Target, the Fe/S biogenesis protein NfuA from Vesicomyosocius okutanii: MFNITDKAKVYMADLFAQQDEKDLGLKVDIEKAGTPAATVIFNFCFPKELSKTYQKFEYKGFDVYINKLNFVYLKDSEVALKDSSVGKKLIITAPNAKGEEPKEDAPLEEKIKYVIAADITPGLASHGGFVELVGITKQIDVILNFGGGCQGCSSVKSTLEQGVEAQLKARFPEIKSVRDVTNHANTDNAYM

Starting minibinder, 63 residues: NKKEEFRKRLQKRLEEIKKEKFKGKKIQLAQLVLALASMPGDDFEEIEKEFIKKFEKEIEKEN

Backbone model:
């Protein structure tokens, strides 16, 4: 559950009230989610410009927008207000942002799921897309399902698939191929 | 060193804020406040203060 303390809510409501812009929202993203380098990113947004994967959370005086793909990493997060020698400061803690990294000897499927969440999903989330692991064949063909904004124009989808394949092969050289579940059904078959 | 890495990260974020579509002193300073919330702020409060003053002067000249 993403939480904002009462003092932080008041501070943030005042911050938004000072702005002349109408229809301004708070976008909460997470860079490198599920890795040790995970970082929460706060910024303003115009909600009309956000992809459909963002969910709105209403507060008194402002609205927060969080990508559904990041819910697991923002679980038990808290925004608080801290007094410092230079004034008041917002602080966020996100105990699940780094996820649980599988061990070296973990099954390949678990390691691939982690890399997808940590390194691949953040890039897709900026386009409103997501990807999930469907399965791995005995020849080590990785079968993926691309959803959301990734199912738009076929040339955009093809470019994203090539980038994902490159990232996975760089981390796991034993991978023979990376395929979309629909393309897999059209050619060789049914090891899923 | 940690101080130099923190300065580089702040400077990068300031340049990003200048390039974003939100213009004006109030909103750009608020963007910096939001950016600082997610940065480690151990013993770097004086650096944060320095950059806030620097950024404020820079955006006043642009307006």
């Amino acid at each position: 559950m993403f939480n904002i303390t009462d003092k932080a809510k008041v501070y943030m409501a005042d911050l938004f009230a000072q702005q002349d812009e109408k229809d301004l929202g708070l976008k909460v993203d997470i860079e490198k989610a599920g890795t040790p380098a995970a970082t929460v990113i706060f910024n303003f947004c115009f909600p009309k410009e956000l992809s459909k994967t963002y969910q709105k959370f209403e507060y008194k005086g402002f609205d927060v927008y969080i990508n559904k793909l990041n819910f697991v990493y923002l679980k038990d997060s808290e925004v608080a207000l801290k007094d410092s020698s230079v004034g008041k400061k917002l602080i966020i803690t996100a105990p699940n942002a780094k996820g649980e990294e599988p061990k070296e000897d973990a099954p390949l499927e678990e390691k691939i799921k982690y890399v997808i969440a940590a390194d691949i999903t953040p890039g897709l989330a900026s386009h409103g897309g997501f990807v999930e692991l469907v399965g791995i064949t005995k020849q080590i063909d990785v079968i993926l399902n691309f959803g959301g904004g990734c199912q738009g124009c076929s040339s955009v989808k093809s470019t994203l698939e090539q980038g994902v394949e490159a990232q996975l092969k760089a981390r796991f050289p034993e991978i023979k191929s990376v395929r979309d579940v629909t393309n897999h059904a059209n050619t060789d078959n049914a090891y899923m | 060193n940690k101080k130099e890495e923190f300065r580089k990260r702040l400077q990068k974020r300031l340049e990003e804020i200048k390039k974003e579509k939100f213009k004006g002193k109030k909103i750009q300073l608020a963007q910096l406040v939001l950016a600082l919330a997610s940065m480690p702020g151990d013993d770097f409060e004086e650096i944060e203060k320095e950059f806030i003053k620097k950024f404020e002067k820079e955006i006043e000249k642009e307006n």

The site is a hydrophobic patch formed by the target's helical L15 and strand residues L26, F42, F44 and L90, with polar Q18, Q19, D20, N43 and K89 around it. The binder lays its second helix across this patch, flanked by the preceding loop and the third helix. All structures and changes in binding here come from computation, not experiment. Each mutant is compared with the parent, the best design so far.

A37F+E45Q is predicted to impair binding sharply. Binder F37 meets target F42 and L90 as alanine did, but the backbone hydrogen bond to target I92 disappears, perhaps because the ring holds the chains apart. Q45 retains the hydrogen bond to target S85, while binder K26 loses its salt bridge to target D20.

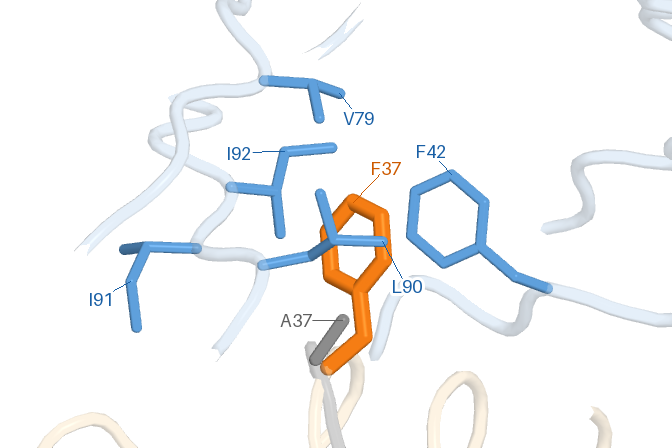
A37F near target F42, L90 and I92, with the old side chain gray, the new one orange and target residues blue. Dashes in these pictures mark polar contacts in a single prediction; only those that persist from model to model count as bonds in the text.

K26A+L34V is strongly disfavored by the calculation, which cannot place it reliably. Alanine lacks the amine that lets binder K26 bond to the target's Q18 backbone and D20. Valine is shorter than L34, which rests on target L15, L26, F42 and F44. Either loss could matter.

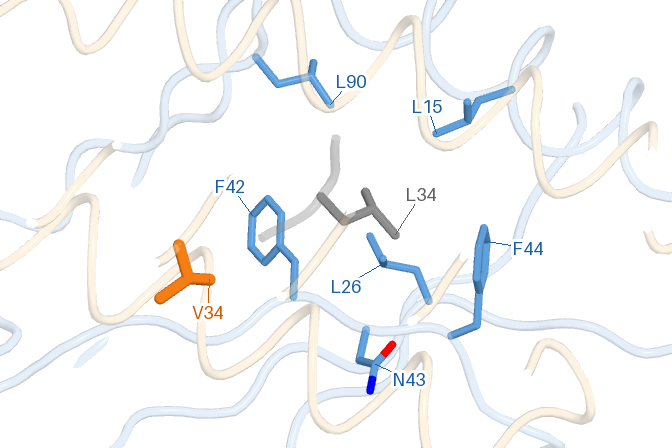
L34V overlaid on the parent's pose, near target L15, L26, F42 and F44.

S38A+E45L is also predicted to impair binding greatly, and its binding mode is uncertain. Both replacements remove a hydrogen-bonding group: binder S38 bonds to the backbone of target V40, and E45, in the third helix, to target S85.

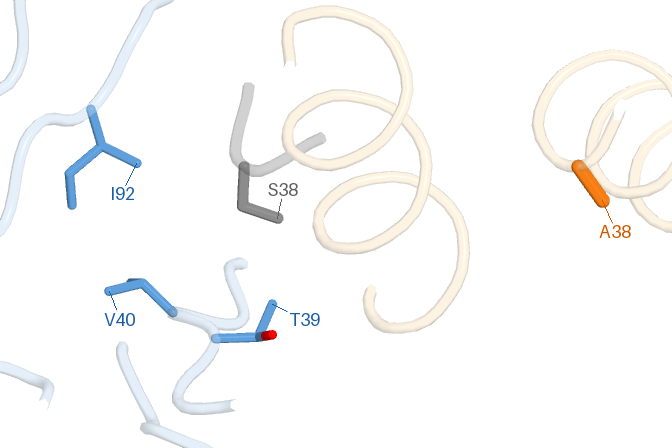
S38A overlaid on the parent's pose, beside target T39, V40 and I92.

The calculation strongly disfavors Q31D+M39L. Binder Q31 hydrogen-bonds to target N43 and lies against F44, whereas the shorter, charged aspartate only grazes F44. Loop residue 39 makes little contact in either form. The binder shifts, and its K21 leaves target F46 and E49.

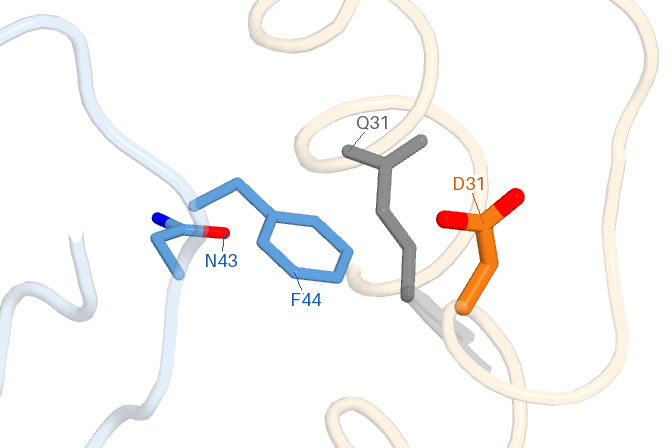
Q31D beside target N43 and F44.

E20S+Q31Y is predicted to improve binding. Binder Y31 keeps the hydrogen bond to target N43 and lies against both N43 and F44, plausibly because tyrosine combines a polar group with a broad ring. Binder loop position 20 goes from brushing N43 to no lasting contact. The replacements are not tested separately, and both pass into the new parent.

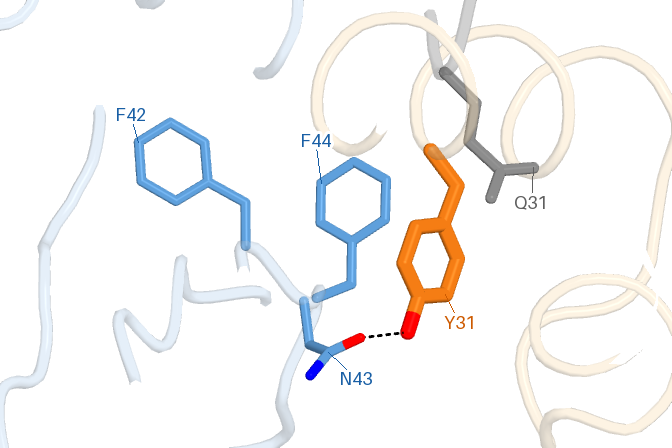
Q31Y with target F42, N43 and F44.

For L34Q+E45K, the prediction is a large impairment of binding, with no dependable pose. Glutamine brings a polar amide to where leucine sits among the target's hydrophobic side chains, a likely burial cost. Lysine also reverses the charge of the binder's partner for target S85.

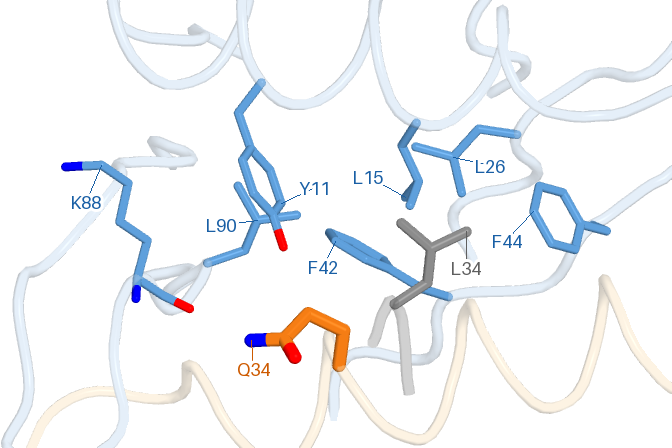
L34Q overlaid on the parent's pose, near target L15, L26, F42 and F44.

K26Q+E45L is heavily disfavored by the calculation and yields no trustworthy complex. Glutamine can donate hydrogen bonds but cannot replace the salt bridge to target D20, and leucine cannot hydrogen-bond to target S85. E45L has only appeared alongside other replacements, so its own cost is unknown.

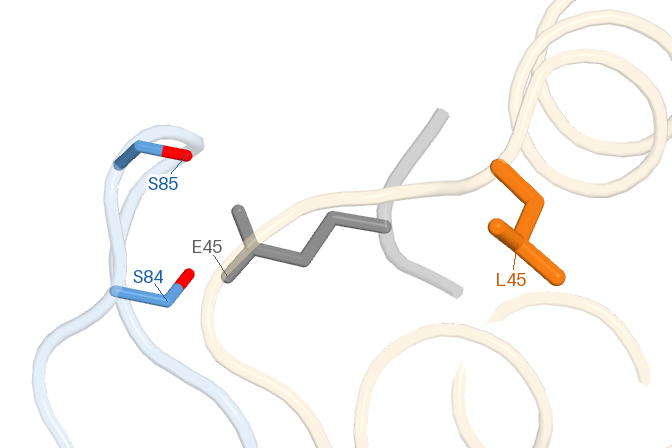
E45L overlaid on the parent's pose, beside target S84 and S85.

L34H+A37I is predicted to impair binding severely, leaving the pose unresolved. Histidine offers the hydrophobic patch a ring, but one with polar nitrogens. Branched isoleucine may crowd the spot where binder A37 sits against target F42 and L90.

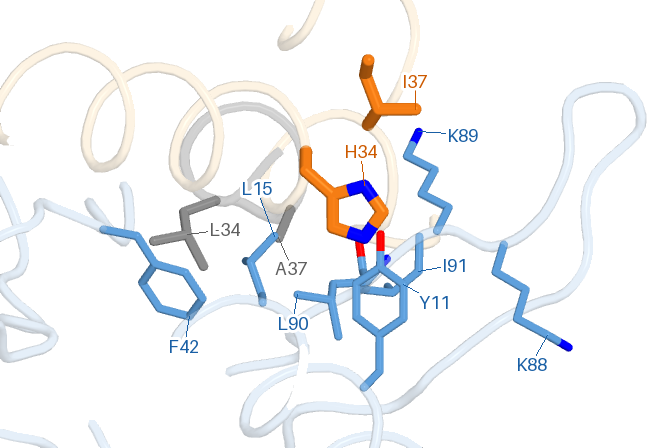
L34H+A37I overlaid on the parent's pose, near target L15, F42 and L90.

N1Y+E48W is disfavored by the calculation, though less heavily. The binder's first residue stays clear of the target in both forms. In the third helix, W48 trades a salt bridge with target K89 for packing against V86 and K89, which suggests that the charge pair is worth more here than added surface.

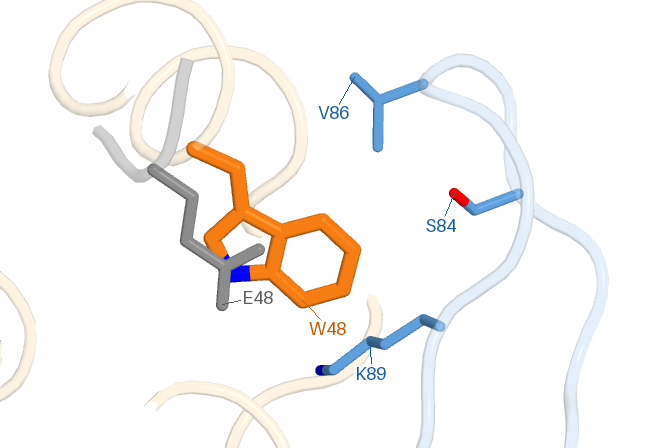
E48W with target S84, V86 and K89.

K26G+A37R is predicted to impair binding markedly, and no convincing pose emerges. Glycine removes the side chain that reaches target Q18 and D20 and may loosen the second helix. Arginine puts bulk and charge where a methyl group meets target F42 and L90.

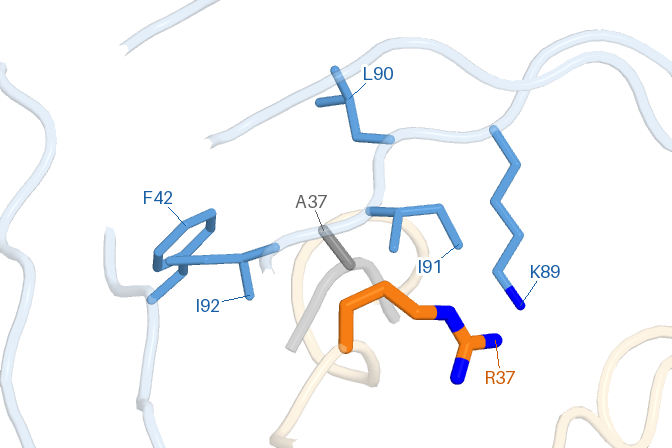
A37R overlaid on the parent's pose, near target F42, L90 and I92.

The calculation strongly disfavors K26L+D42Q, again without settling on a pose. Each replacement removes the charge behind a salt bridge, one from binder K26 to target D20 and the other from binder loop residue D42 to target K82.

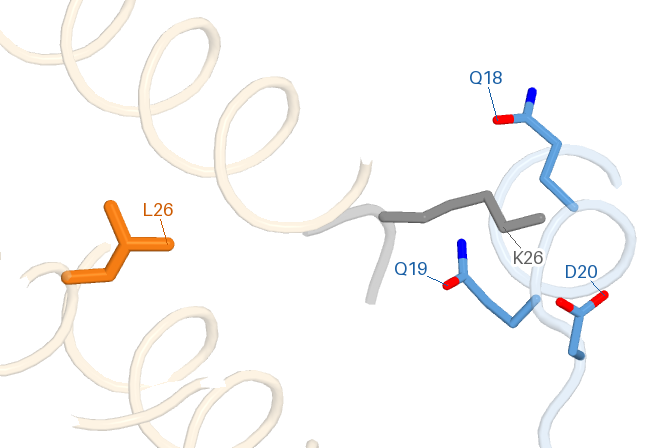
K26L overlaid on the parent's pose, beside target Q18, Q19 and D20.

L34F+M39F is favored by the calculation. Binder F34 keeps leucine's partners and also reaches target M12, F16 and L90, so the patch appears to have room for a larger nonpolar side chain. In the loop, F39 makes a backbone hydrogen bond to target K89, where methionine had no stable contact. Binder A30 loses touch with target L15. Either replacement may contribute, and this mutant becomes the parent.

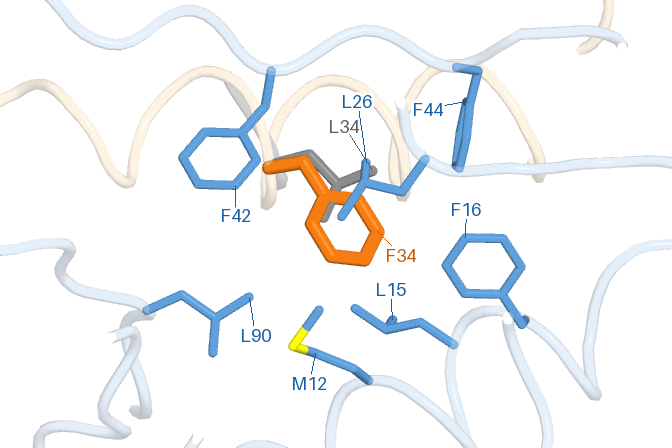
L34F among target M12, L15, F16, L26, F42, F44 and L90.

Y31N+S38I is predicted to impair binding substantially. Binder N31 only skims target N43 and F44, without tyrosine's hydrogen bond. I38 lies against target V40 and I41 but cannot make serine's bond to the V40 backbone. Binder F34 also loses target M12, hinting that the helix sits less well.

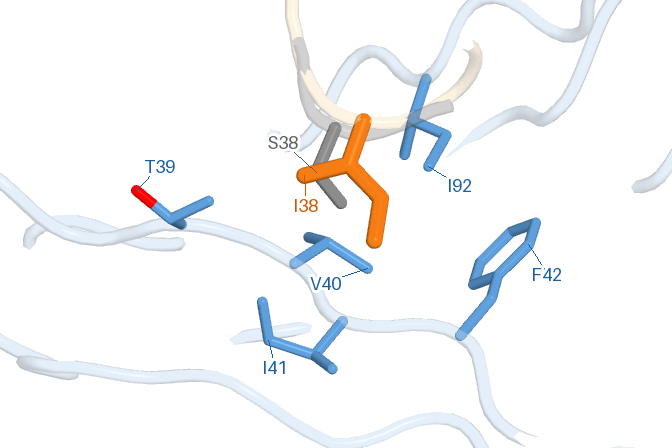
S38I with target T39, V40 and I41.

F22I+S38D is strongly disfavored by the calculation. In the binder's loop, F22 spans target L24, F44, C45 and F46, while isoleucine reaches only L24 and F44. D38 still bonds to the target's V40 backbone, though burying its charge may be costly. Nearby, binder K21, K26 and I27 lose polar links to target E49, Q18 and Q19, respectively.

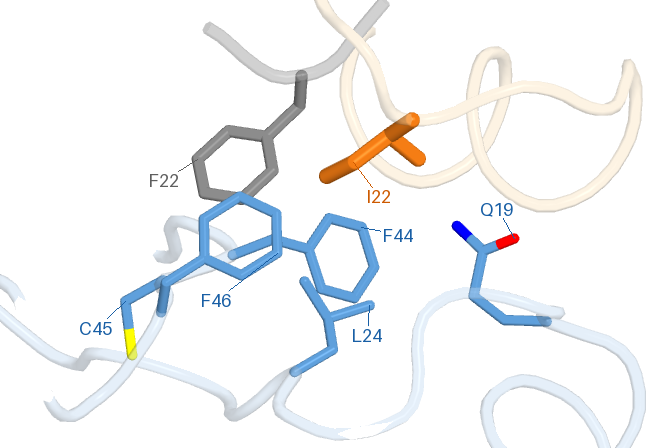
F22I near target L24, F44, C45 and F46.

A large impairment of binding is predicted for Y31P+E48D, whose placement is uncertain. Proline removes the ring facing target N43 and F44 and probably distorts the second helix. Aspartate keeps the charge at binder position 48 but has less reach toward target K89.

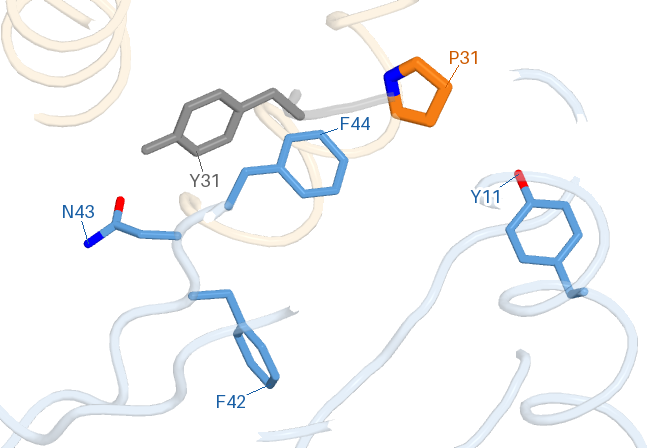
Y31P overlaid on the parent's pose, near target N43 and F44.

The calculation strongly disfavors F22M+G41A. Binder M22 retains all of phenylalanine's partners, and loop position 41 just brushes target K89 before and after. Binder E16 now lies near target E31, a possible repulsion, but the contacts do not readily explain so large a change.

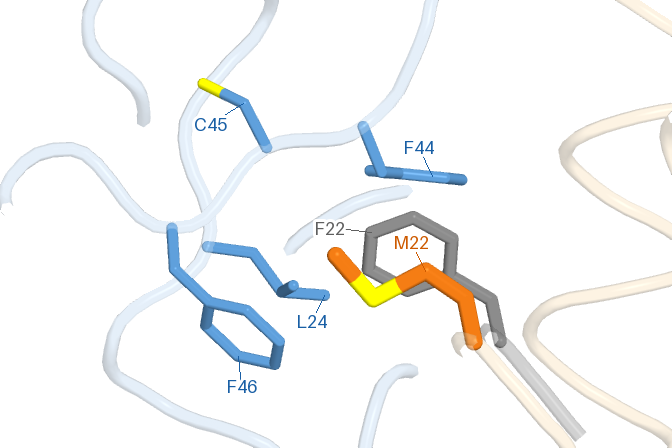
F22M with target L24, F44, C45 and F46.

F22V+S38G is predicted to impair binding greatly and gives no reliable pose. Valine is probably too short to cover the target surface from L24 to F46. Glycine removes the hydroxyl that bonds to target V40 and may destabilize the end of the second helix.

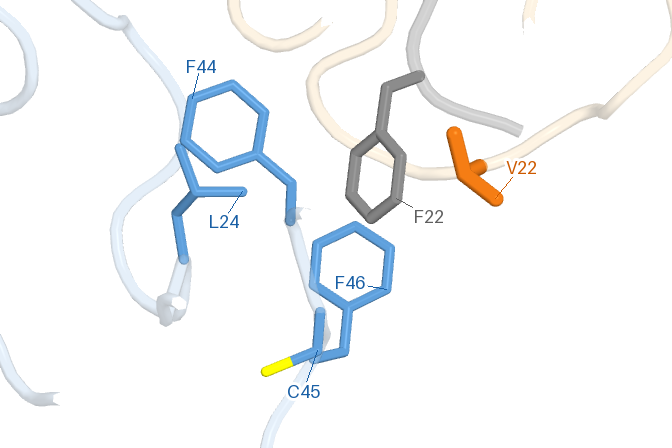
F22V overlaid on the parent's pose, near target L24, F44, C45 and F46.

F22L+V33A is heavily disfavored by the calculation. Binder L22 retains only target F44, and A33 gives up valine's contacts with target Y11, L15 and L90. The binder shifts, and new salt bridges from its R9 and K26 to target E31 and D14 apparently do not make up for the lost contacts.

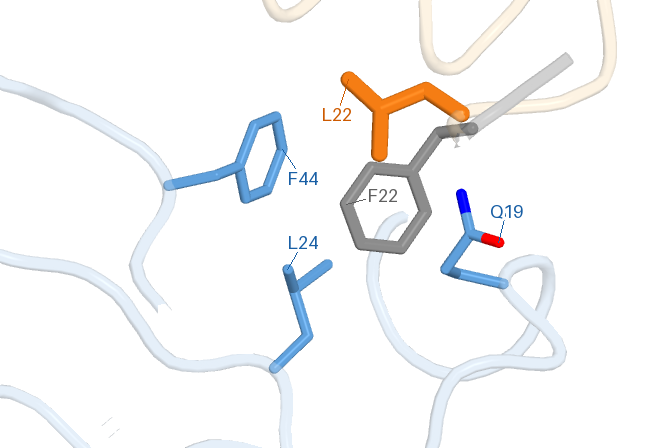
F22L near target Q19, L24 and F44, with the parent overlaid on the new pose.

The best design overall is E20S+Q31Y+L34F+M39F, predicted to bind far better than the start, with a confidently modelled interface: NKKEEFRKRLQKRLEEIKKSKFKGKKIQLAYLVFALASFPGDDFEEIEKEFIKKFEKEIEKEN

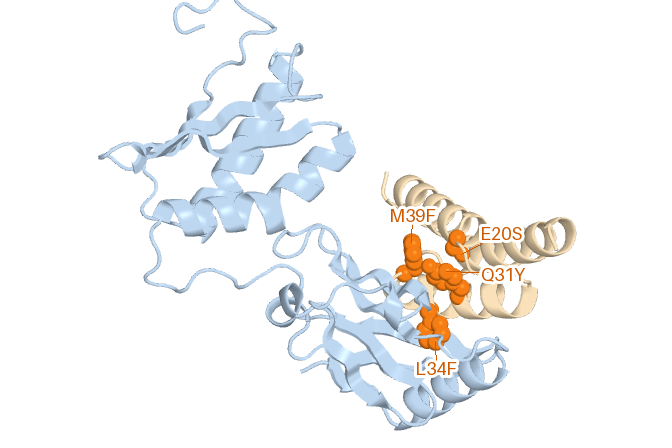
The final complex, with the target pale blue, the binder pale orange and the side chains that differ from the start as orange spheres.

Because replacements always came in pairs, preferences at single positions are inferences. The predictions favor a large nonpolar ring at binder position 34, filling the patch between target L15, F42, F44 and L90, and a tyrosine at 31 that both packs and hydrogen-bonds at target N43. They also favor keeping binder F22 over target L24 and F44 to F46, V33 against target Y11 and L15, a small alanine at 37 near target I92, and serine at 38 for the target's V40 backbone. Around this core, the favored designs keep binder K26 beside target Q18 and D20, along with the acidic D42, E45 and E48, of which D42 and E48 pair with target K82 and K89. The changes to avoid, by these calculations, are polar or smaller residues at 34, bulk at 37, shorter side chains or proline at 31, loss of the ring at 22, and the exchange of hydrogen bonds or salt bridges at the rim for hydrophobic contact alone.